The target is a Barstar (barnase inhibitor) domain-containing protein from Dactylosporangium.

Target sequence: MQPMLGAPRGPGQGQLETTGYGGGMEAPPRGQFVAVELTHDRFQEFVDEVQTAAYVEDADLRVVLGAACTTAARAVEHLCGVLQLPYAASRGWHDMLEAIGDRAASLRQFVVILDATDLLKHEDPDLWHELIGNLHGGPHCMGGGWNTLMLADDPYRWETTPFRTAAGAEQAHARRR

Starting binder: ERLARVILFLNPDESVSAELTERELFEFVRFRLKLRNAGIPPDEVREKLFRFLLEAPERRRRR

Folding the sequences together gives this model.
């Protein structure tokens, strides 16, 4: 079992020496995000308000469809397009994470993920943590520019999502030791 | 009045949440973006967002 270097890590998963979010030496970054519990019929209204806020604050809004990102392969395809990553990022998961990490310090993106509980739901939770850490921009945004990361989904789906339960269980288990 | 629950996670087991109105959610988003635009250091941004959410009930009472 390895900790996720570049992201917080319990003893339940093996080491992630890779900092797929663009290199640089840091303690494992903690995926920081804002979860928003909204029924699906409110998604468009929410995006409209966020777009207005982004416009006022001169931020570059990117809207990700979590339902399009249920596996790593699908996530690579969707995110490379939405985040306008270089072609090389489309080669696979690690290339995508490197591209996201390399651009985090130089891009002032505001990332909103809709249907967020679908994000990587068919993958190991460690991939989810890798993605969140890189999308947040982690410690590599030392110049003060960070991606804002908001994950939106229905309250019931948030309560029952496996990724939240698994991540919480791993951390709680580690602390009990 | 319809509320949205907003949860700020530092990591999977460390979070703070608040019930926000649509207007308060808009202000929260703008606050986050203003902190980023002002170049506020990451740890300070985290602290300010945590505080914003923890204090939301008080701000609502003073609306």
């Amino acid at each position: 079992m390895q900790p996720m270097l570049g992201a917080p890590r319990g003893p339940g998963q093996g080491q992630l020496e890779t900092t797929g979010y663009g290199g640089g030496m840091e303690a494992p970054p903690r995926g920081q995000f804002v979860a928003v519990e909204l029924t699906h019929d409110r998604f468009q209204e929410f995006v409209d308000e966020v777009q207005t806020a982004a416009y006022v604050e001169d931020a570059d809004l990117r809207v990700v469809l979590g339902a399009a990102c249920t596996t790593a392969a699908r996530a690579v395809e969707h995110l490379c397009g939405v985040l306008q990553l270089p072609y090389a990022a489309s080669r696979g998961w690690h290339d995508m994470l490197e591209a996201i990490g390399d651009r985090a310090a130089s891009l002032r993106q505001f990332v909103v993920i809709l249907d967020a509980t679908d994000l990587l739901k068919h993958e190991d939770p460690d991939l989810w943590h890798e993605l969140i850490g890189n999308l947040h921009g982690g410690p590599h945004c030392m110049g003060g520019g960070w991606n804002t990361l908001m994950l939106a989904d229905d309250p019931y789906r948030w309560e029952t999502t496996p990724f939240r339960t698994a991540a919480g269980a791993e951390q709680a288990h580690a602390r009990r030791r | 009045e319809r509320l949205a629950r907003v949860i700020l996670f530092l990591n999977p087991d460390e979070s703070v949440s608040a019930e926000l109105t649509e207007r308060e959610l808009f202000e929260f988003v703008r606050f986050r973006l203003k902190l980023r635009n002002a170049g506020i250091p990451p740890d300070e941004v985290r602290e300010k967002l945590f505080r914003f959410l923890l204090e939301a009930p008080e701000r609502r009472r003073r609306r």

All structures and effects described here are computed predictions, and none has been confirmed by experiment.

## Variant 1: E22->Y

E22->Y, in the binder's first helix, is predicted to impair binding relative to the starting design, which serves as the reference. The glutamate sits near the target's like-charged E45 and E49, whereas tyrosine lies against target L38 and R42 in a shifted pose. Removing an apparent repulsion does not pay, and the contacts do not show why.

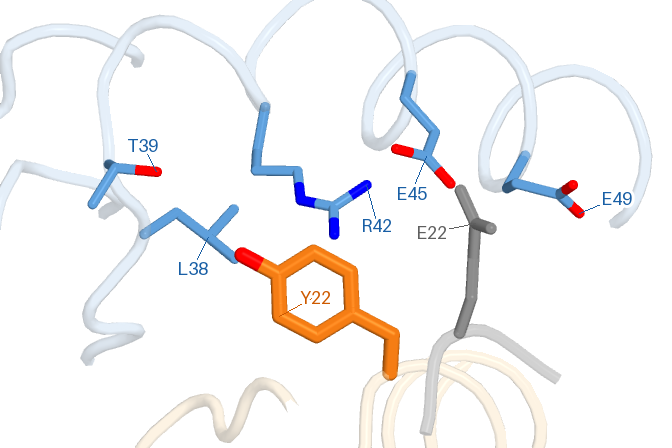
E22->Y near target L38, R42, E45 and E49, with the old side chain gray, the new one orange and target residues blue. The close-ups each come from a single predicted structure, whose polar contacts are dashed; the text counts only contacts that most of the models share.

## Variant 2: I7->V

I7->V, in the first strand, is predicted to leave binding about the same. Valine keeps the backbone hydrogen bond to target A35 but loses isoleucine's packing against it. The backbone pairing may matter more here than side-chain bulk. The reference stays.

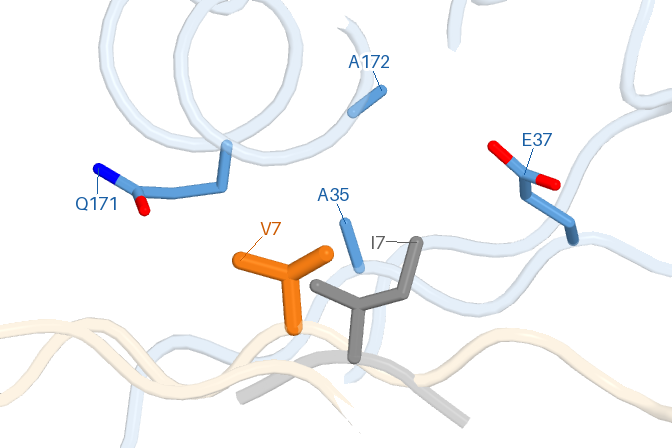
I7->V with target A35, E37, Q171 and A172.

## Variant 3: E22->A

The predicted effect of E22->A is negative. With the acid near target E45 and E49 gone, the binder cannot be placed reliably. Both a large and a small neutral replacement fall short, suggesting that glutamate contributes something despite its acidic neighbors, and it is retained.

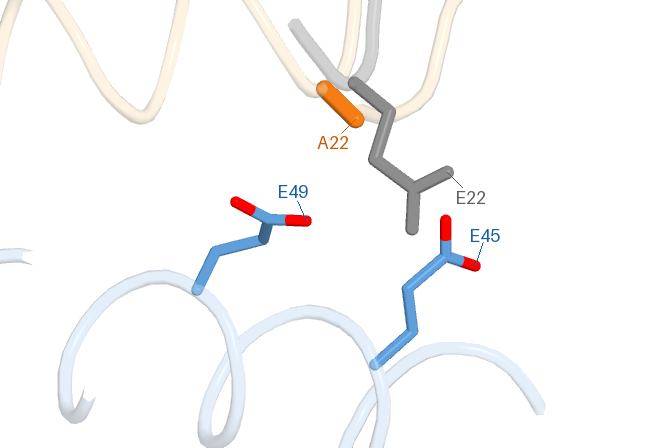
E22->A beside target E45 and E49.

## Variant 4: N37->D

N37->D, in the first helix, is predicted to destabilize the complex. Asparagine donates a hydrogen bond to the backbone of target E57, which aspartate cannot do. The new acid forms a salt bridge with target R108, but the binder moves, and its R5, I7 and F9 lose their backbone bonds to target E37, A35 and F33. The salt bridge seems poor compensation for that strand pairing, and N37 stays.

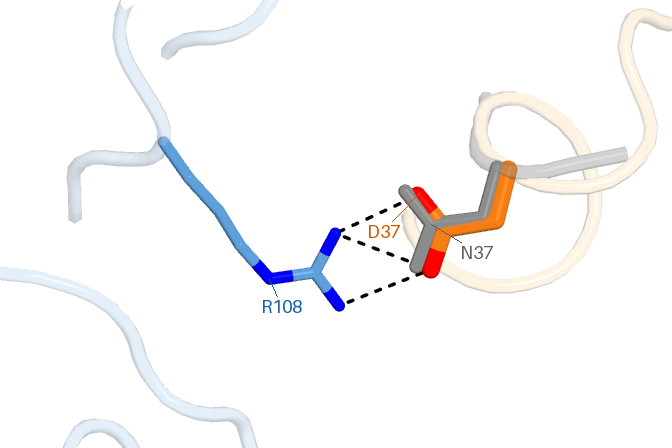
N37->D and target R108, with the old binder superposed on the new pose.

## Variant 5: P12->K

With the loop change P12->K, predicted binding is essentially unchanged. Proline only grazes target H129 and A167, and lysine likewise just brushes A166, A167, E170 and Q171. It forms no salt bridge with the nearby acid and is not adopted.

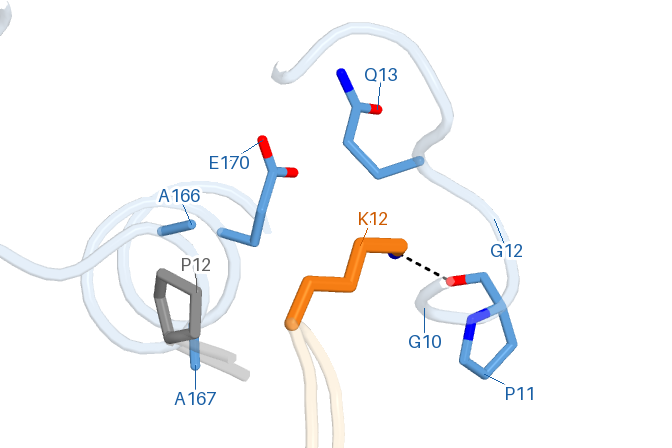
P12->K near target A166, A167 and E170, with the old binder superposed on the new pose.

## Variant 6: R32->H

R32->H, in the first helix, is predicted to boost binding. Arginine lies against target W146 and T148, while histidine keeps only the T148 contact as the binder resettles. A compact, mostly neutral ring may suit this strand surface better than a long cation, though the contacts alone do not explain the gain. This variant becomes the reference.

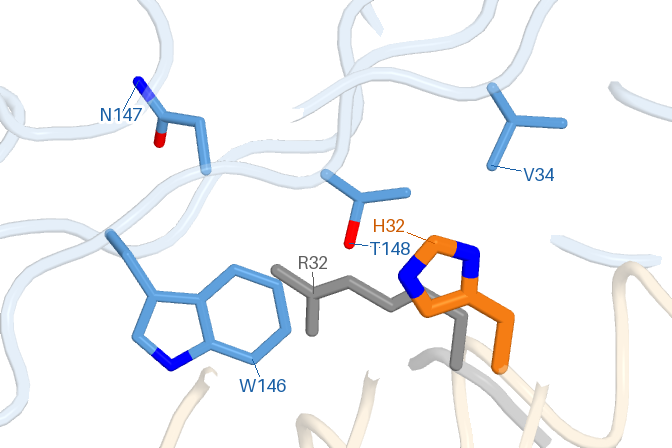
R32->H with target V34, W146, N147 and T148.

## Variant 7: F28->K

F28->K, in the same helix, is predicted to diminish binding sharply. Phenylalanine covers target V34 and M150, a hydrophobic patch on the strands, while lysine finds no lasting partner. The binder shifts, and its L3 loses a backbone hydrogen bond to target R42. A charged side chain is probably a poor match for this patch, and F28 is kept.

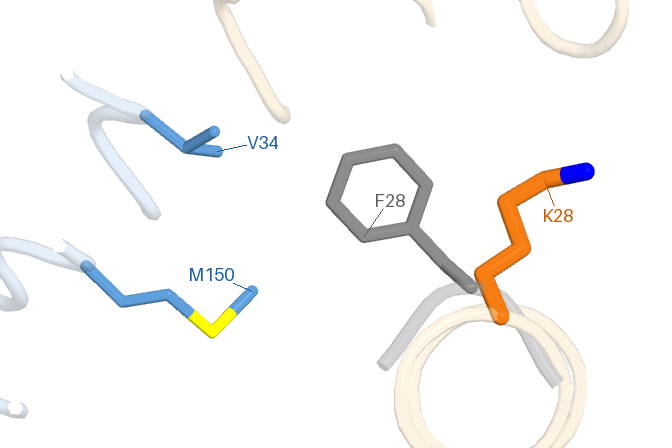
F28->K beside target V34 and M150.

## Variant 8: V6->I

The variant carrying V6->I, in the first strand, is predicted to bind worse. Valine only skims target V34, A35 and V36, and isoleucine presses more firmly on V34. However, binder R2 loses its salt bridge to target D41, L3 its bond to target R42, and I7 its contact with target E37. The extra bulk may push the binder's N-terminal segment out of place, so valine remains.

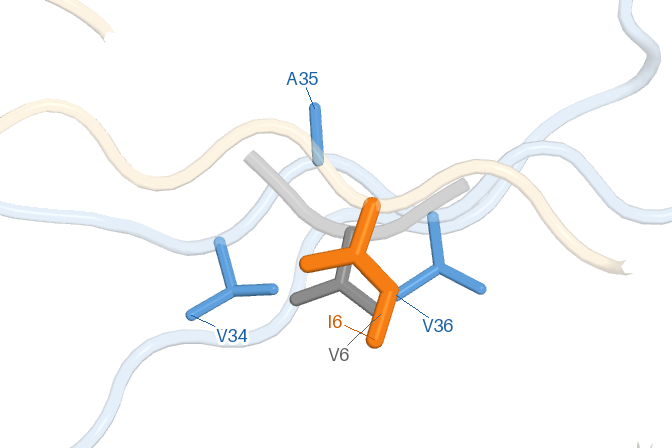
V6->I alongside target V34, A35 and V36.

## Variant 9: R46->F

R46->F, in the second helix, has a roughly neutral predicted effect. Arginine rests against target Q32 and hydrogen-bonds to it, whereas phenylalanine makes no consistent contact. The Q32 interaction therefore looks dispensable, but the change offers no gain and is dropped.

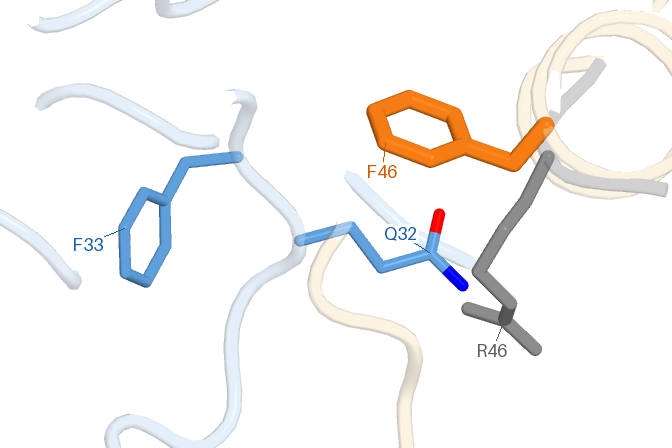
R46->F near target Q32 and F33.

## Variant 10: L25->Y

L25->Y, in the first helix, is predicted to destabilize the complex severely. Leucine sits against F46 on the target's helix, and with tyrosine no dependable binding mode emerges. This hydrophobic site probably cannot accommodate the larger ring or its hydroxyl. Leucine is retained.

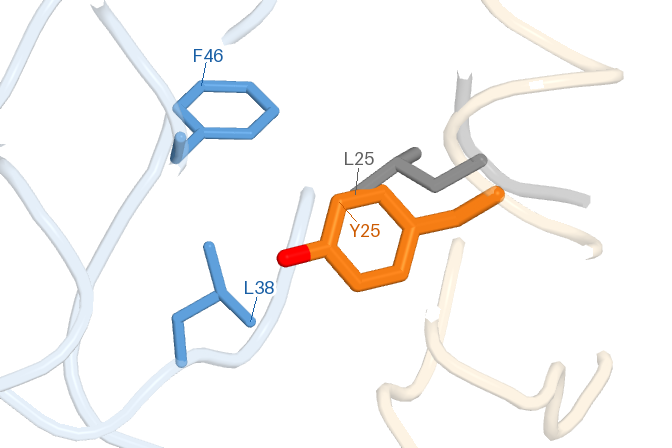
L25->Y with target L38 and F46.

## Variant 11: L33->H

For L33->H, further along that helix, the predicted effect is strongly negative. Leucine nestles among target A53, E57, A59 and F110, where the target's helix meets its strands. Histidine leaves the binder's position uncertain, plausibly because a polar ring fits this largely nonpolar pocket badly. The reference is unchanged.

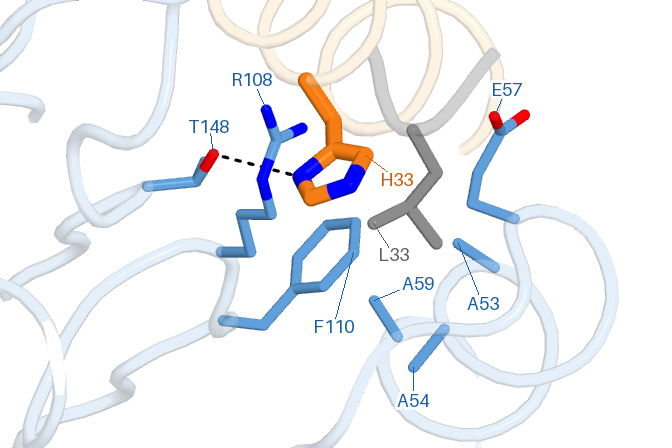
L33->H among target A53, A54, E57, A59 and F110.

## Variant 12: K34->Y

K34->Y, also in the first helix, is predicted to diminish binding. Lysine lies along target E57, which tyrosine hardly reaches. Although no salt bridge is modelled for the lysine, a flexible positive side chain likely suits this acidic spot better, and it stays.

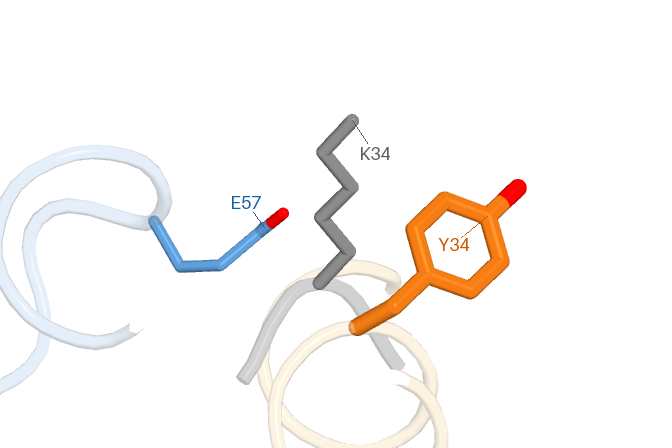
K34->Y next to target E57.

## Variant 13: F9->M/F26->A/F28->L

Together, F9->M/F26->A/F28->L are predicted to impair binding. In the first strand, methionine keeps the contact with target F33 and adds a backbone bond to it and a contact with F163. In the first helix, alanine gives up phenylalanine's coverage of target E49, T52 and A53, and leucine loses hold of target V34 and M150. The lost helix packing may outweigh the strand's gains, but the effects cannot be separated. None of these changes is carried forward.

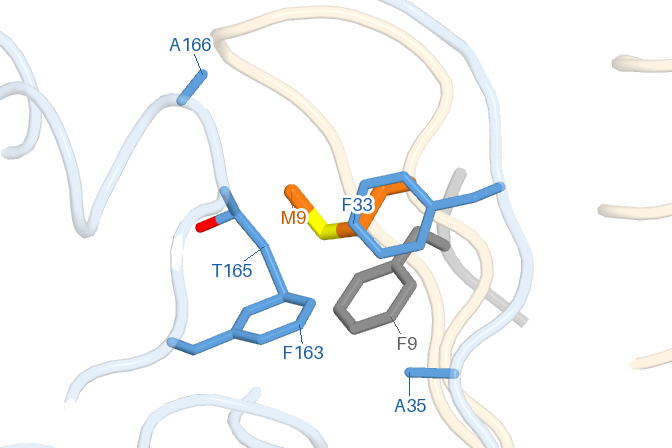
F9->M with target F33, A35, F163, T165 and A166.

## Variant 14: I7->T/D13->R/E19->D

The combination I7->T/D13->R/E19->D is predicted to improve binding. Threonine preserves the backbone bond to target A35 while shedding isoleucine's packing against A35 and E37. Loop residue 13 goes from no stable contact to a glancing approach to target E170, and second-strand residue 19 has no regular target partner in either form. These contacts do not account for the gain, and no single change can be credited. All three enter the reference.

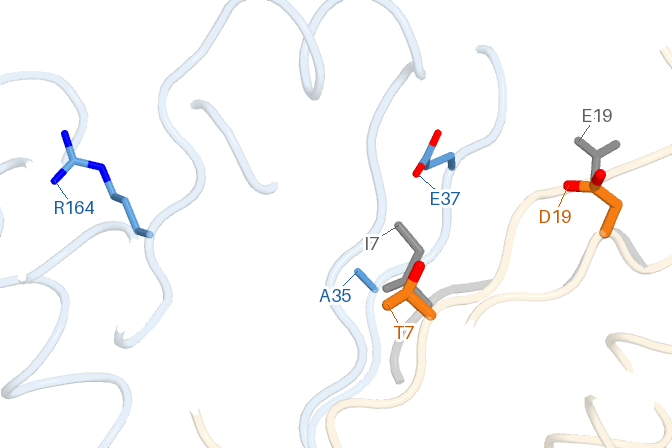
I7->T and E19->D with target A35, E37 and R164.

## Variant 15: R46->H

R46->H is predicted to make little difference to binding. In the current reference, arginine hydrogen-bonds to target Q32 and the backbone of target R30 and G31, while histidine is left only brushing Q32. As with phenylalanine, losing these polar contacts seems to cost little. Arginine stays.

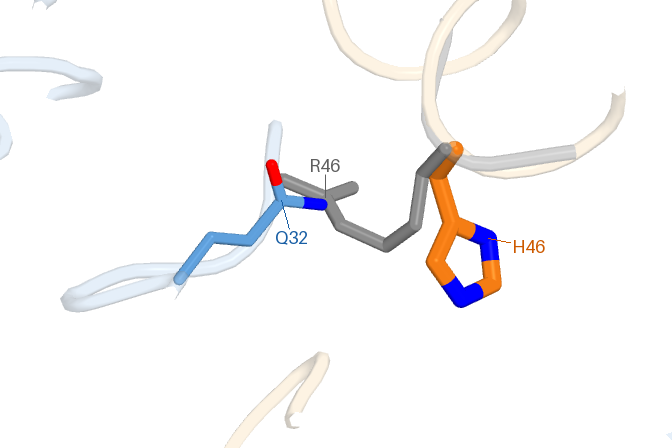
R46->H and target Q32, with the old binder superposed on the new pose.

## Variant 16: R36->M

R36->M, in the first helix, is predicted to stabilize the complex. Arginine touches target W146 and bonds to the backbone of Q109 and W146, but it sits close to the target's positive R108. Methionine trades those bonds for packing against target R108, F110, W146 and T148. Relieving the repulsion while filling an aromatic-lined site plausibly explains the gain. The binder also shifts, bringing its V6 against target V36 and its F9 against target G20 and Y21. This variant is the new reference.

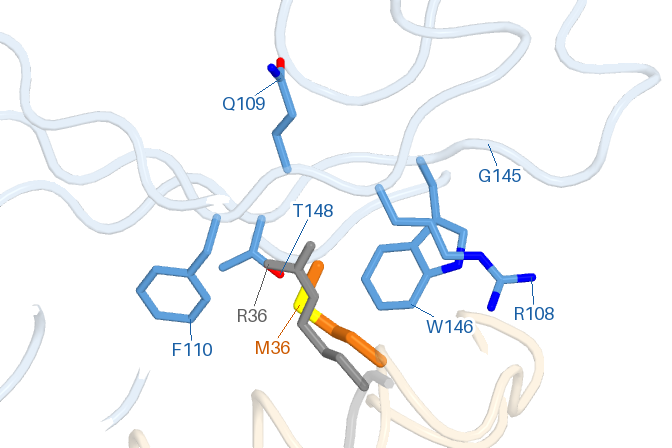
R36->M with target R108, F110, W146 and T148.

## Variant 17: L54->I

Predicted binding holds about level with L54->I, in the second helix. Leucine touches target G14, and isoleucine lets that contact go without disturbing the pose. It appears to be a minor contact, and the reference stands.

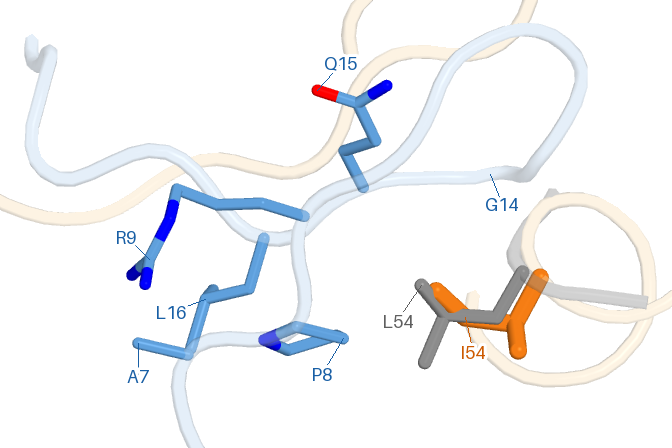
L54->I near target G14, Q15 and L16.

## Variant 18: P12->V

P12->V is predicted to bind about as well as the reference. Proline now lies against target Y21 and M25, with backbone bonds to Y21 and G22, while valine keeps only the packing on Y21. These loop contacts apparently add little, and the change is not adopted.

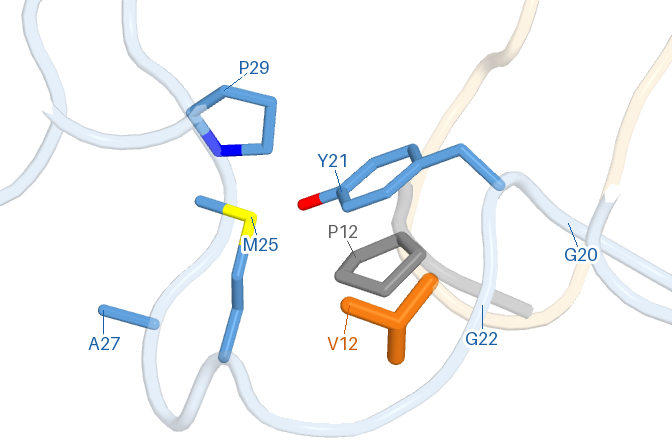
P12->V with target Y21, G22 and M25.

## The final design and the target's preferences

The best design is variant 16, carrying I7->T/D13->R/E19->D/R32->H/R36->M. It is predicted to bind far better than the starting design, and its interface is modelled with confidence.

Final binder: ERLARVTLFLNPRESVSADLTERELFEFVRFHLKLMNAGIPPDEVREKLFRFLLEAPERRRRR

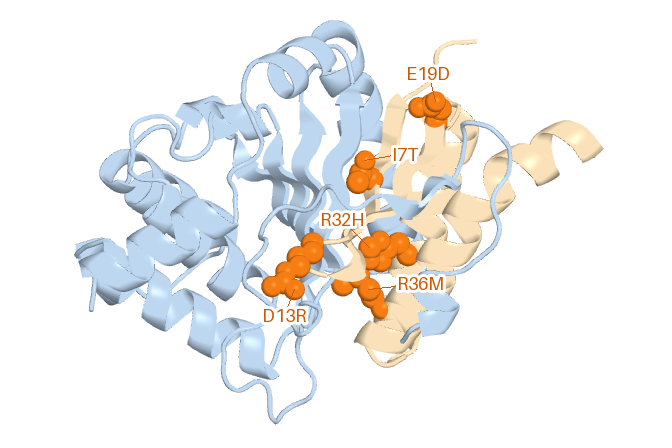
The final complex, with the target pale blue, the binder pale orange and side chains that differ from the start as orange spheres.

The predictions favor a binder whose first helix lays nonpolar side chains across the target's helix and strands. L25 meets target L38 and F46, F28 covers M150, and L33 fills the pocket of A53, A54, E57 and F110. Tyrosine at 25, lysine at 28 and histidine at 33 carry the largest predicted penalties. Near target F110, W146 and T148, histidine at 32 and methionine at 36 are each favored over arginine.

The polar positions around this core also have preferences. E22, which in the final model forms a salt bridge with target R42, is favored over tyrosine or alanine despite the nearby acids. Beside target E57, the predictions favor lysine over tyrosine at 34, and the hydrogen-bond donor asparagine over aspartate at 37.

The other anchor is the first strand, where binder R5, T7 and F9 pair through their backbones with target E37, A35 and F33. Position 7 tolerates smaller branched side chains, while extra bulk at 6 is disfavored. Positions 12, 46 and 54 accept the replacements tried with little predicted effect, so they appear to offer more freedom than the helix face or the strand pairing.